# Substitutions in a minibinder against major tail protein

The target is major tail protein.

Target sequence: MAKETGLGWTQLDVDNSSGTAQDIRNDTTNFEFSTPIAVQEVTGIDKYAMERLLLLADFSGTLNGVFNDATEDSAHSVLKDVASTRVARTVAIGVSGQTLSNECLITDYQLTRGDDGSLTWSAPLVLADGTAPTWS

Starting binder sequence: SPPVYRLEMKYKNFTFIMEIEKENLNKQKYTFDYDDKAAQKAMEGMSEEERKAYRKEMNKERDKEFEEGLDLFIEEMKKFVKKVLAQQ

A model of the two together, with the target as the first chain:
Amino acid sequence: MAKETGLGWTQLDVDNSSGTAQDIRNDTTNFEFSTPIAVQEVTGIDKYAMERLLLLADFSGTLNGVFNDATEDSAHSVLKDVASTRVARTVAIGVSGQTLSNECLITDYQLTRGDDGSLTWSAPLVLADGTAPTWS
Amino acid sequence: SPPVYRLEMKYKNFTFIMEIEKENLNKQKYTFDYDDKAAQKAMEGMSEEERKAYRKEMNKERDKEFEEGLDLFIEEMKKFVKKVLAQQ
């Protein structure tokens, strides 16, 4: 299986509003997530546990990246209508040969122009109500 | 935002960050960041076909950098957390 990542994740597919998976990995430069676990558990963590933590932690993260509207699989083309469509989207994240697919609500899409003139985006996401992650 | 203990580790084009809330150590936040400036500059002037081929090869290198960096980051996190716990 070929690995594809934009951030070190081996897969980052996000459904567009029509339900078609689009690979936005190359436009995505940053991923933030939280894990409310006992800090003592971190002292003994191994790579498998860390990878599992990355996939199973409270799936309320933020994707960040660079503006790109060149193609239908560009991040802007996929994300521009998240606030207006409010449709659950499958987000598939791969780490080390495992993929976790989640039905997510991407709650916003914010553009920021930096001091250097760069245009970046931020898109917070949460699990959609009533869904469970799907392993593959 | 609440005050945190912060670990930051750079490895090649990746920056790995762990923040632990000082008032609730069981709340941790992670950030993984890839600096793609060199890749964007390298793709200037490429055709669409050339960009696609370049991205395929760069993704392989990104994956390798991440896996190597994650191994190192896990060891740095363990040291960091032990230091944080020793300060309590």
């Amino acid at each position: 299986m070929a690995k594809e990542t934009g951030l070190g994740w081996t897969q980052l597919d996000v459904d567009n509003s029509s339900g078609t998976a689009q690979d936005i990995r190359n436009d995505t430069t940053n991923f933030e997530f939280s894990t409310p676990i006992a800090v003592q558990e971190v002292t003994g963590i191994d790579k498998y546990a860390m990878e599992r933590l990355l996939l199973l932690a409270d799936f309320s993260g933020t994707l960040n990246g660079v503006f790109n509207d060149a193609t239908e699989d560009s991040a802007h083309s996929v994300l521009k209508d998240v606030a207006s469509t409010r449709v659950a989207r499958t987000v598939a994240i791969g780490v080390s040969g495992q993929t976790l697919s989640n039905e997510c609500l991407i709650t916003d899409y914010q553009l920021t122009r930096g001091d250097d003139g760069s245009l970046t985006w931020s898109a917070p996401l949460v699990l959609a109500d009533g869904t469970a992650p799907t392993w593959s | 935002s609440p005050p945190v203990y912060r670990l930051e580790m750079k490895y090649k084009n990746f920056t790995f960050i762990m923040e632990i809330e000082k008032e609730n150590l069981n709340k941790q936040k992670y950030t993984f960041d890839y600096d793609d400036k060199a890749a964007q500059k390298a793709m200037e002037g490429m055709s669409e076909e050339e960009r696609k081929a370049y991205r395929k090869e760069m993704n392989k290198e990104r994956d390798k950098e991440f896996e190597e960096g994650l191994d190192l980051f896990i060891e740095e996190m363990k040291k960091f957390v032990k230091k944080v716990l020793a300060q309590q």

Every structure and every effect on binding described here is computed rather than measured.

## 1. What does E48V do in the binder's second helix?

It is predicted to be harmless. Glutamate only grazes target T71, and valine only grazes target A70 and T71, so the position seems peripheral. The starting design remains the template, the best design so far, on which each mutant is built.

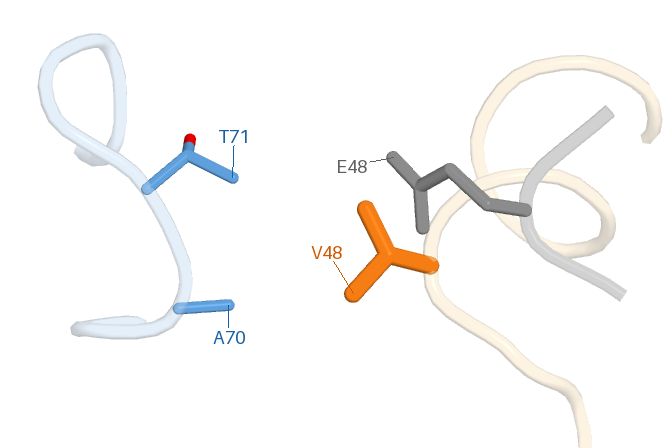
E48V beside target A70 and T71, with the old side chain gray, the new one orange and target residues blue. Throughout, dashed lines are the polar contacts of just the one model drawn; only those that persist from model to model count as bonds in the text.

## 2. How do S1H, L25R, F32N and N59D fare together?

The set is predicted to be very harmful and is dropped. In the template, binder F32 lies against target F33 and L54, binder L25 against target V39, and binder N59 hydrogen-bonds to target N26. Making two hydrophobic contacts polar is a plausible cause, but the mutant cannot be placed reliably.

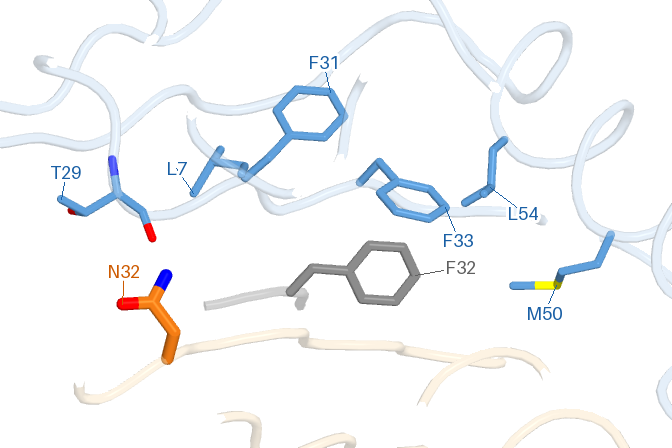
F32N, laid onto the template's pose, near target F31, F33 and L54.

## 3. What about Y30F, T31I and Y34F in the third strand?

These are predicted to be harmful together, so the template stays. This binder strand pairs with a target strand, with backbone hydrogen bonds from Y30 and Y34 to target F33 and T29. Each substitution removes a hydroxyl, but the uncertain pose cannot show which matters.

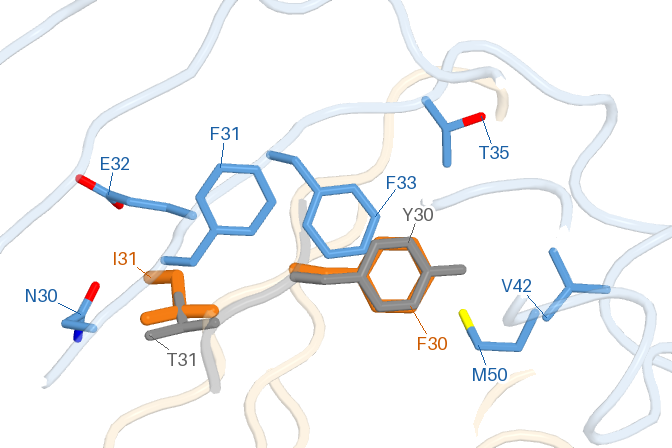
Y30F and T31I beside target E32, F33, T35 and M50.

## 4. What happens with Q28Y alone?

This mutant, predicted to be very harmful, is discarded. Binder Q28 pairs its backbone with target T35 and also hydrogen-bonds to the backbone of target I37. A bulky ring probably cannot replace the slender amide there, though no dependable pose confirms this.

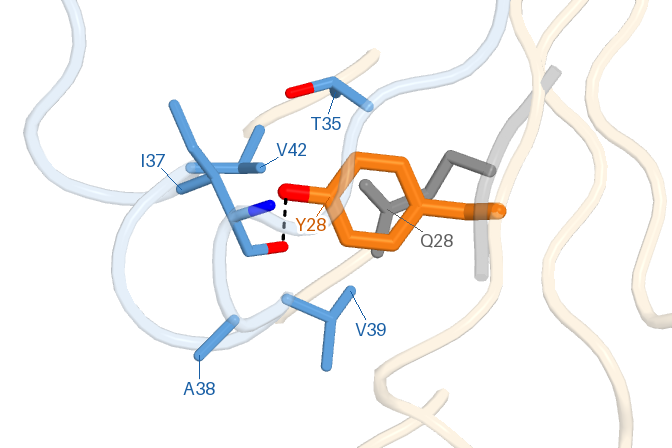
Q28Y near target T35, I37 and V39.

## 5. And Q28F with T31I, D33N and D36S?

The combination is predicted to be harmful and is not kept. Phenylalanine at binder position 28 has no side-chain donor for target I37, consistent with a need for glutamine. However, the other substitutions alter residues touching target E32, N30 and T29, and the mutant's placement is uncertain.

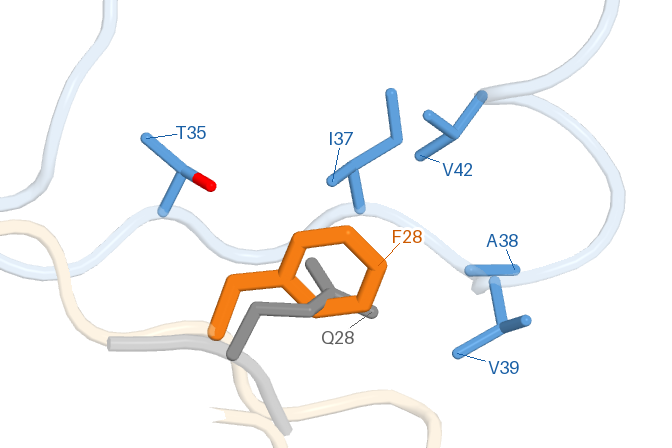
Q28F near target T35, I37 and V39.

## 6. What does R55W do in the second helix?

R55W is predicted to be helpful, and this mutant becomes the template. Both side chains rest against target N26, but tryptophan's broad, rigid ring may cover it better. Elsewhere, binder F32 gains contact with target M50, binder E48 with target A70, and binder K52 forms a salt bridge with target D73.

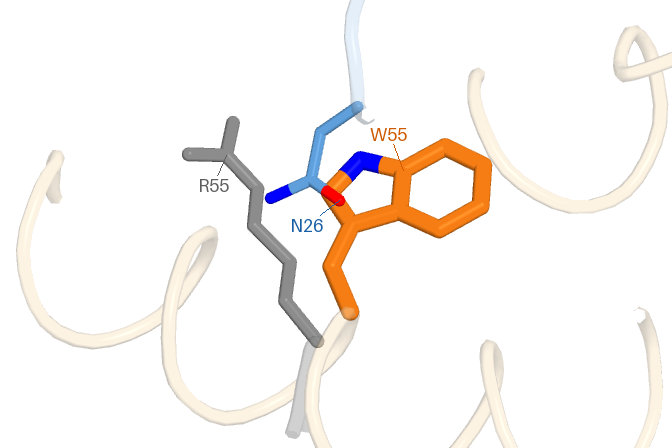
R55W beside target N26.

## 7. How does the binder take K29W, Y30L and W55S?

The trio is predicted to be very harmful and is set aside. Serine removes the ring just gained beside target N26, leucine removes another beside target F33, T35 and M50, and tryptophan replaces a positive charge near target E32. Without a reliable pose, these possible costs cannot be separated.

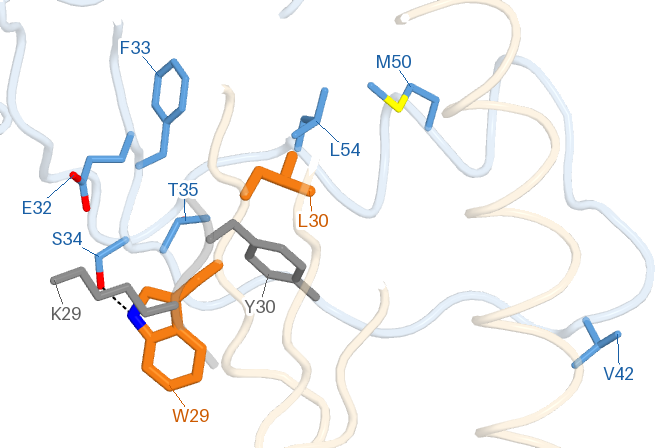
Y30L and K29W near target E32, F33, T35 and M50.

## 8. What comes of T31A alone?

It is predicted to be harmful, so the template keeps threonine. Binder T31 sits against target E32, whereas alanine only brushes target N30, F31 and E32. Neighboring binder K29 also loses its packing with target E32, suggesting a looser fit in this background.

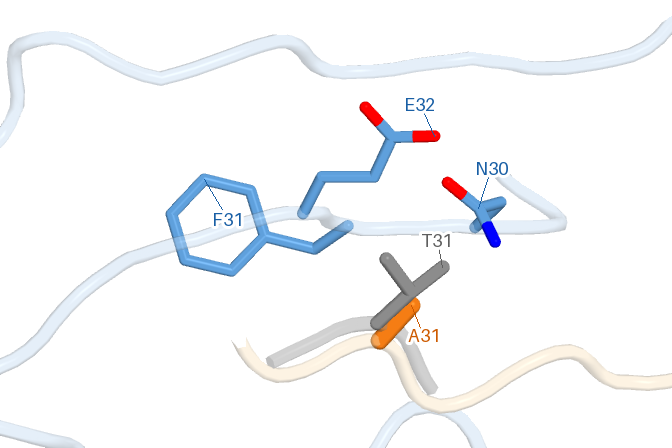
T31A beside target N30, F31 and E32.

## 9. And Y30F alone?

This too is predicted to be harmful and is not adopted. Phenylalanine keeps tyrosine's backbone bond to target F33 and its packing with target F33, T35 and M50, so the local contacts do not explain the result. Elsewhere, binder K29 and I74 lose packing with target E32 and I45, respectively.

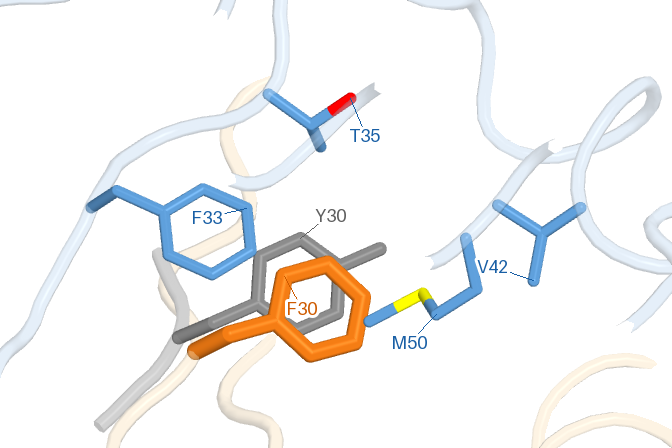
Y30F among target F33, T35, V42 and M50.

## 10. What follows from K29S, Y30H, N59E and F66Y?

Together they are predicted to be very harmful, leaving the template unchanged. Histidine brings a smaller, more polar ring to the patch around target F33 and M50, which may suit it poorly. Binder N59, by target R25 and N26, and binder F66, by target L7, also change, and no trustworthy pose emerges.

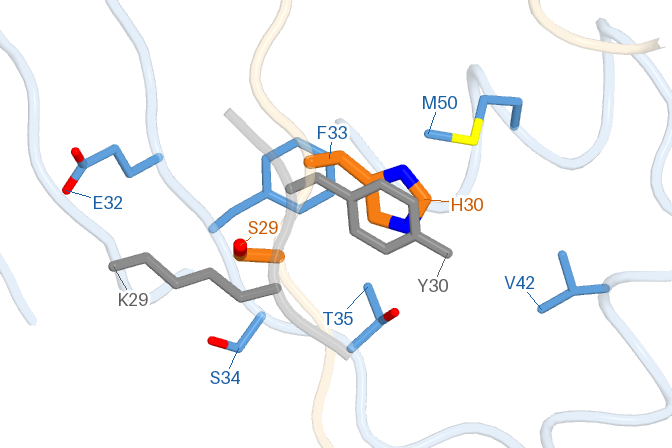
Y30H and K29S, laid onto the template's pose, near target E32, F33 and M50.

## 11. How do L25I, Q40R, K52R and E67R fare?

The group is predicted to be harmful and is dropped. Binder I25 retains contact with target V39, and binder position 40 stays marginal. But R52 loses the salt bridge to target D73, and R67 loses the one to target K47, now meeting it with a like charge. Those losses may explain the decline, along with a broken backbone bond between binder Q28 and target T35.

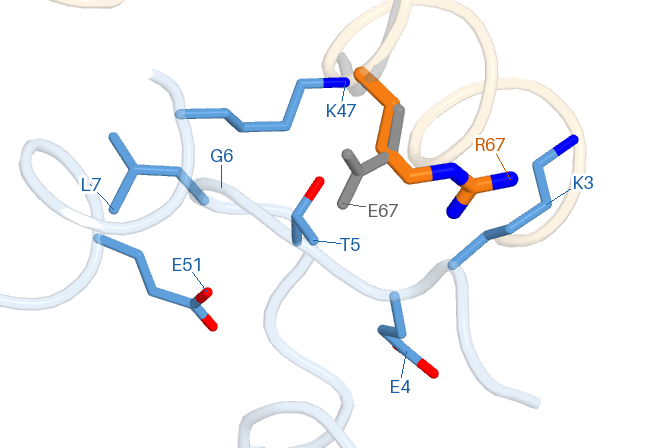
E67R near target K3, E4, T5 and K47.

## 12. What about K29A, Y30E, R62K and E67Q?

Predicted to be very harmful, this mutant is discarded. Y30E puts a charge where a ring meets target F33 and M50, while E67Q neutralizes a partner of target K47. R62K also alters a hydrogen-bond donor to the backbone of target T28. Any of these could contribute, and the pose is unresolved.

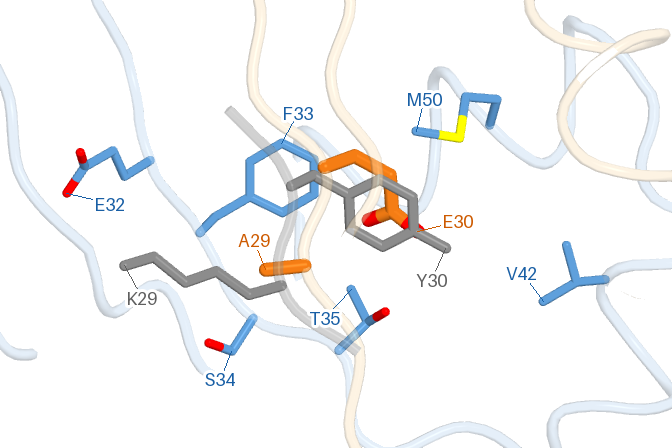
Y30E and K29A, laid onto the template's pose, near target E32, F33 and M50.

## 13. What do N13T, K27T, Y30F and D33N do together?

They are predicted to be helpful, and all four enter the template. In the binder's loops, T13 makes no lasting target contact, while T27 newly skims target S34 through I37. Binder F30 still pairs with target F33, and binder N33 keeps the hydrogen bond to target N30 without a charge. Since Y30F alone fares worse, the gain presumably depends on its companions, but the contacts do not reveal how.

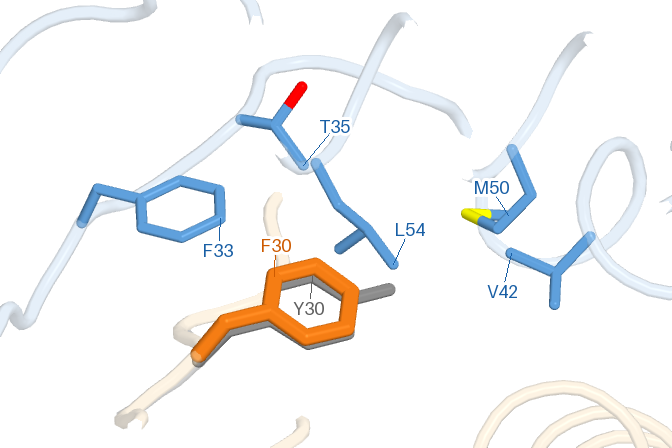
Y30F near target F33, T35, M50 and L54.

## 14. How does the binder take N33I, Y34T, D63L and D71A?

These substitutions are predicted to be very harmful and are left behind. Binder D63 and D71 form salt bridges with target R25 and K47, which leucine and alanine cannot do. The side-chain bond to target N30 and the ring against target T29 are also given up. The losses may add together, though the mutant has no reliable placement.

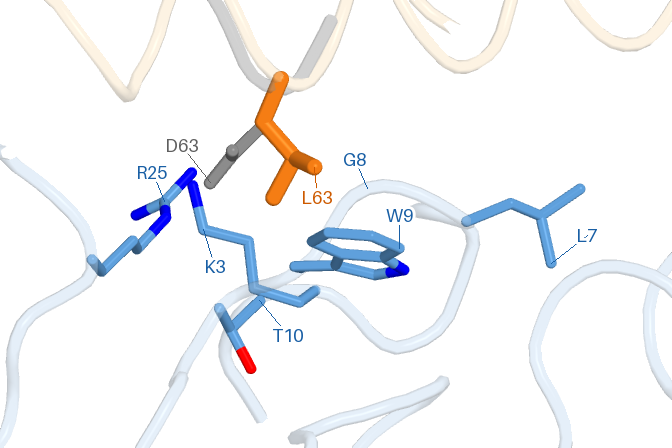
D63L, laid onto the template's pose, near target K3, T10 and R25.

## 15. What comes of T31A, D36S and K78Q?

This trio is predicted to be helpful and is carried into the template. Binder K78 hydrogen-bonds only to the backbone of target I45, whereas Q78 reaches the backbones of target V42, G44 and I45 and leans on T43. An amide both donates and accepts hydrogen bonds, which may suit this stretch.

Binder S36 makes lighter contact with target T29 than aspartate does, and binder A31 now sits against target E32, unlike in mutant 8. Binder F32 gains packing with target L7, and binder Y34 and R62 with target W9. No single substitution can be credited.

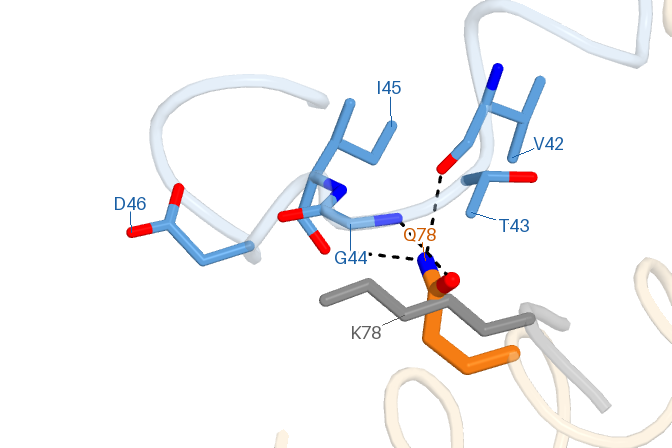
K78Q beside target V42, T43, G44 and I45.

## 16. What follows from K52L, R62Y, D63I and Q78M?

The set is predicted to be very harmful, so the template stands. These second-helix substitutions remove the charges paired with target D73 and R25, the arginine bonded to target T28, and the amide bonded to target V42, G44 and I45. More hydrophobic side chains probably cannot compensate, although the new pose is uncertain.

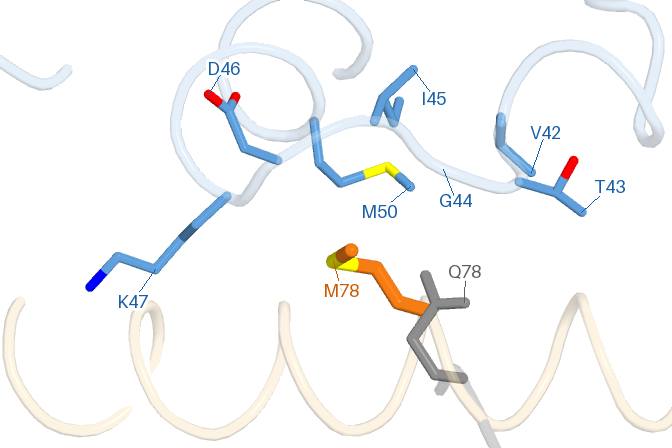
Q78M near target V42, T43, G44 and I45.

## 17. What about S36Y, D63L and F73W?

This mutant is predicted to be very harmful and is not kept. Binder Y36 gains packing with target T29 and V66, but binder L63 trades the salt bridge to target R25 for contact with target T10, and binder W73 finds no steady target partner. Binder I20 and L25 also lose, respectively, packing and a backbone bond with target V39. Every mutant replacing D63 fares much worse, suggesting its charge matters, though none changes it alone.

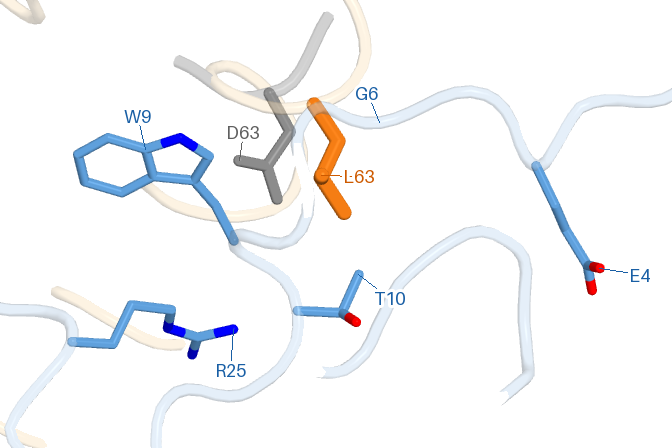
D63L near target W9, T10 and R25.

## What does this target want from a binder?

The best design is mutant 15, predicted to be far better than the start. It carries N13T, K27T, Y30F, T31A, D33N, D36S, R55W and K78Q.

Final sequence: SPPVYRLEMKYKTFTFIMEIEKENLNTQKFAFNYDSKAAQKAMEGMSEEERKAYWKEMNKERDKEFEEGLDLFIEEMQKFVKKVLAQQ

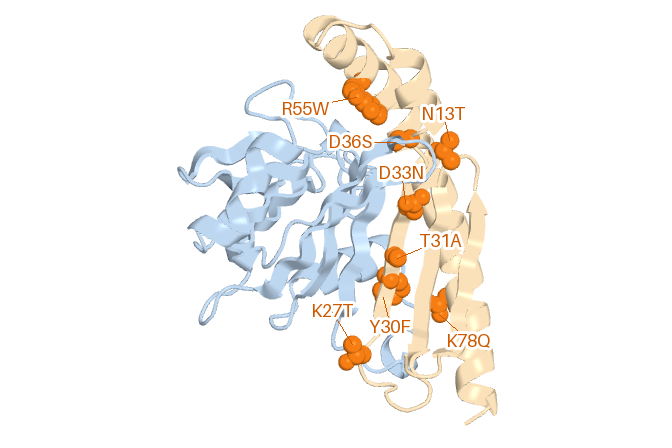
The final complex, with the target pale blue, the binder pale orange and side chains that differ from the start as orange spheres.

The predictions favor a binder strand, positions 28 to 34, paired along target T29 to T35. They favor glutamine at 28 for the backbone of target I37, and aromatic rings at 30, 32 and 34 against target F33, M50, L7 and W9.

On the binder's second helix, they favor tryptophan at 55 against target N26, the only gain isolated by a single substitution. Grouped changes point to lysine at 52 for target D73, acids at 63, 67 and 71 for target R25 and K47, and glutamine at 78 for the target backbone from V42 to I45.

They disfavor rings at binder position 28, leucine, histidine or glutamate at 30, and removal of the helix's salt bridges, though most of this evidence comes from combinations. Y30F and T31A call for caution: each is predicted to be harmful alone, yet both belong to the best design.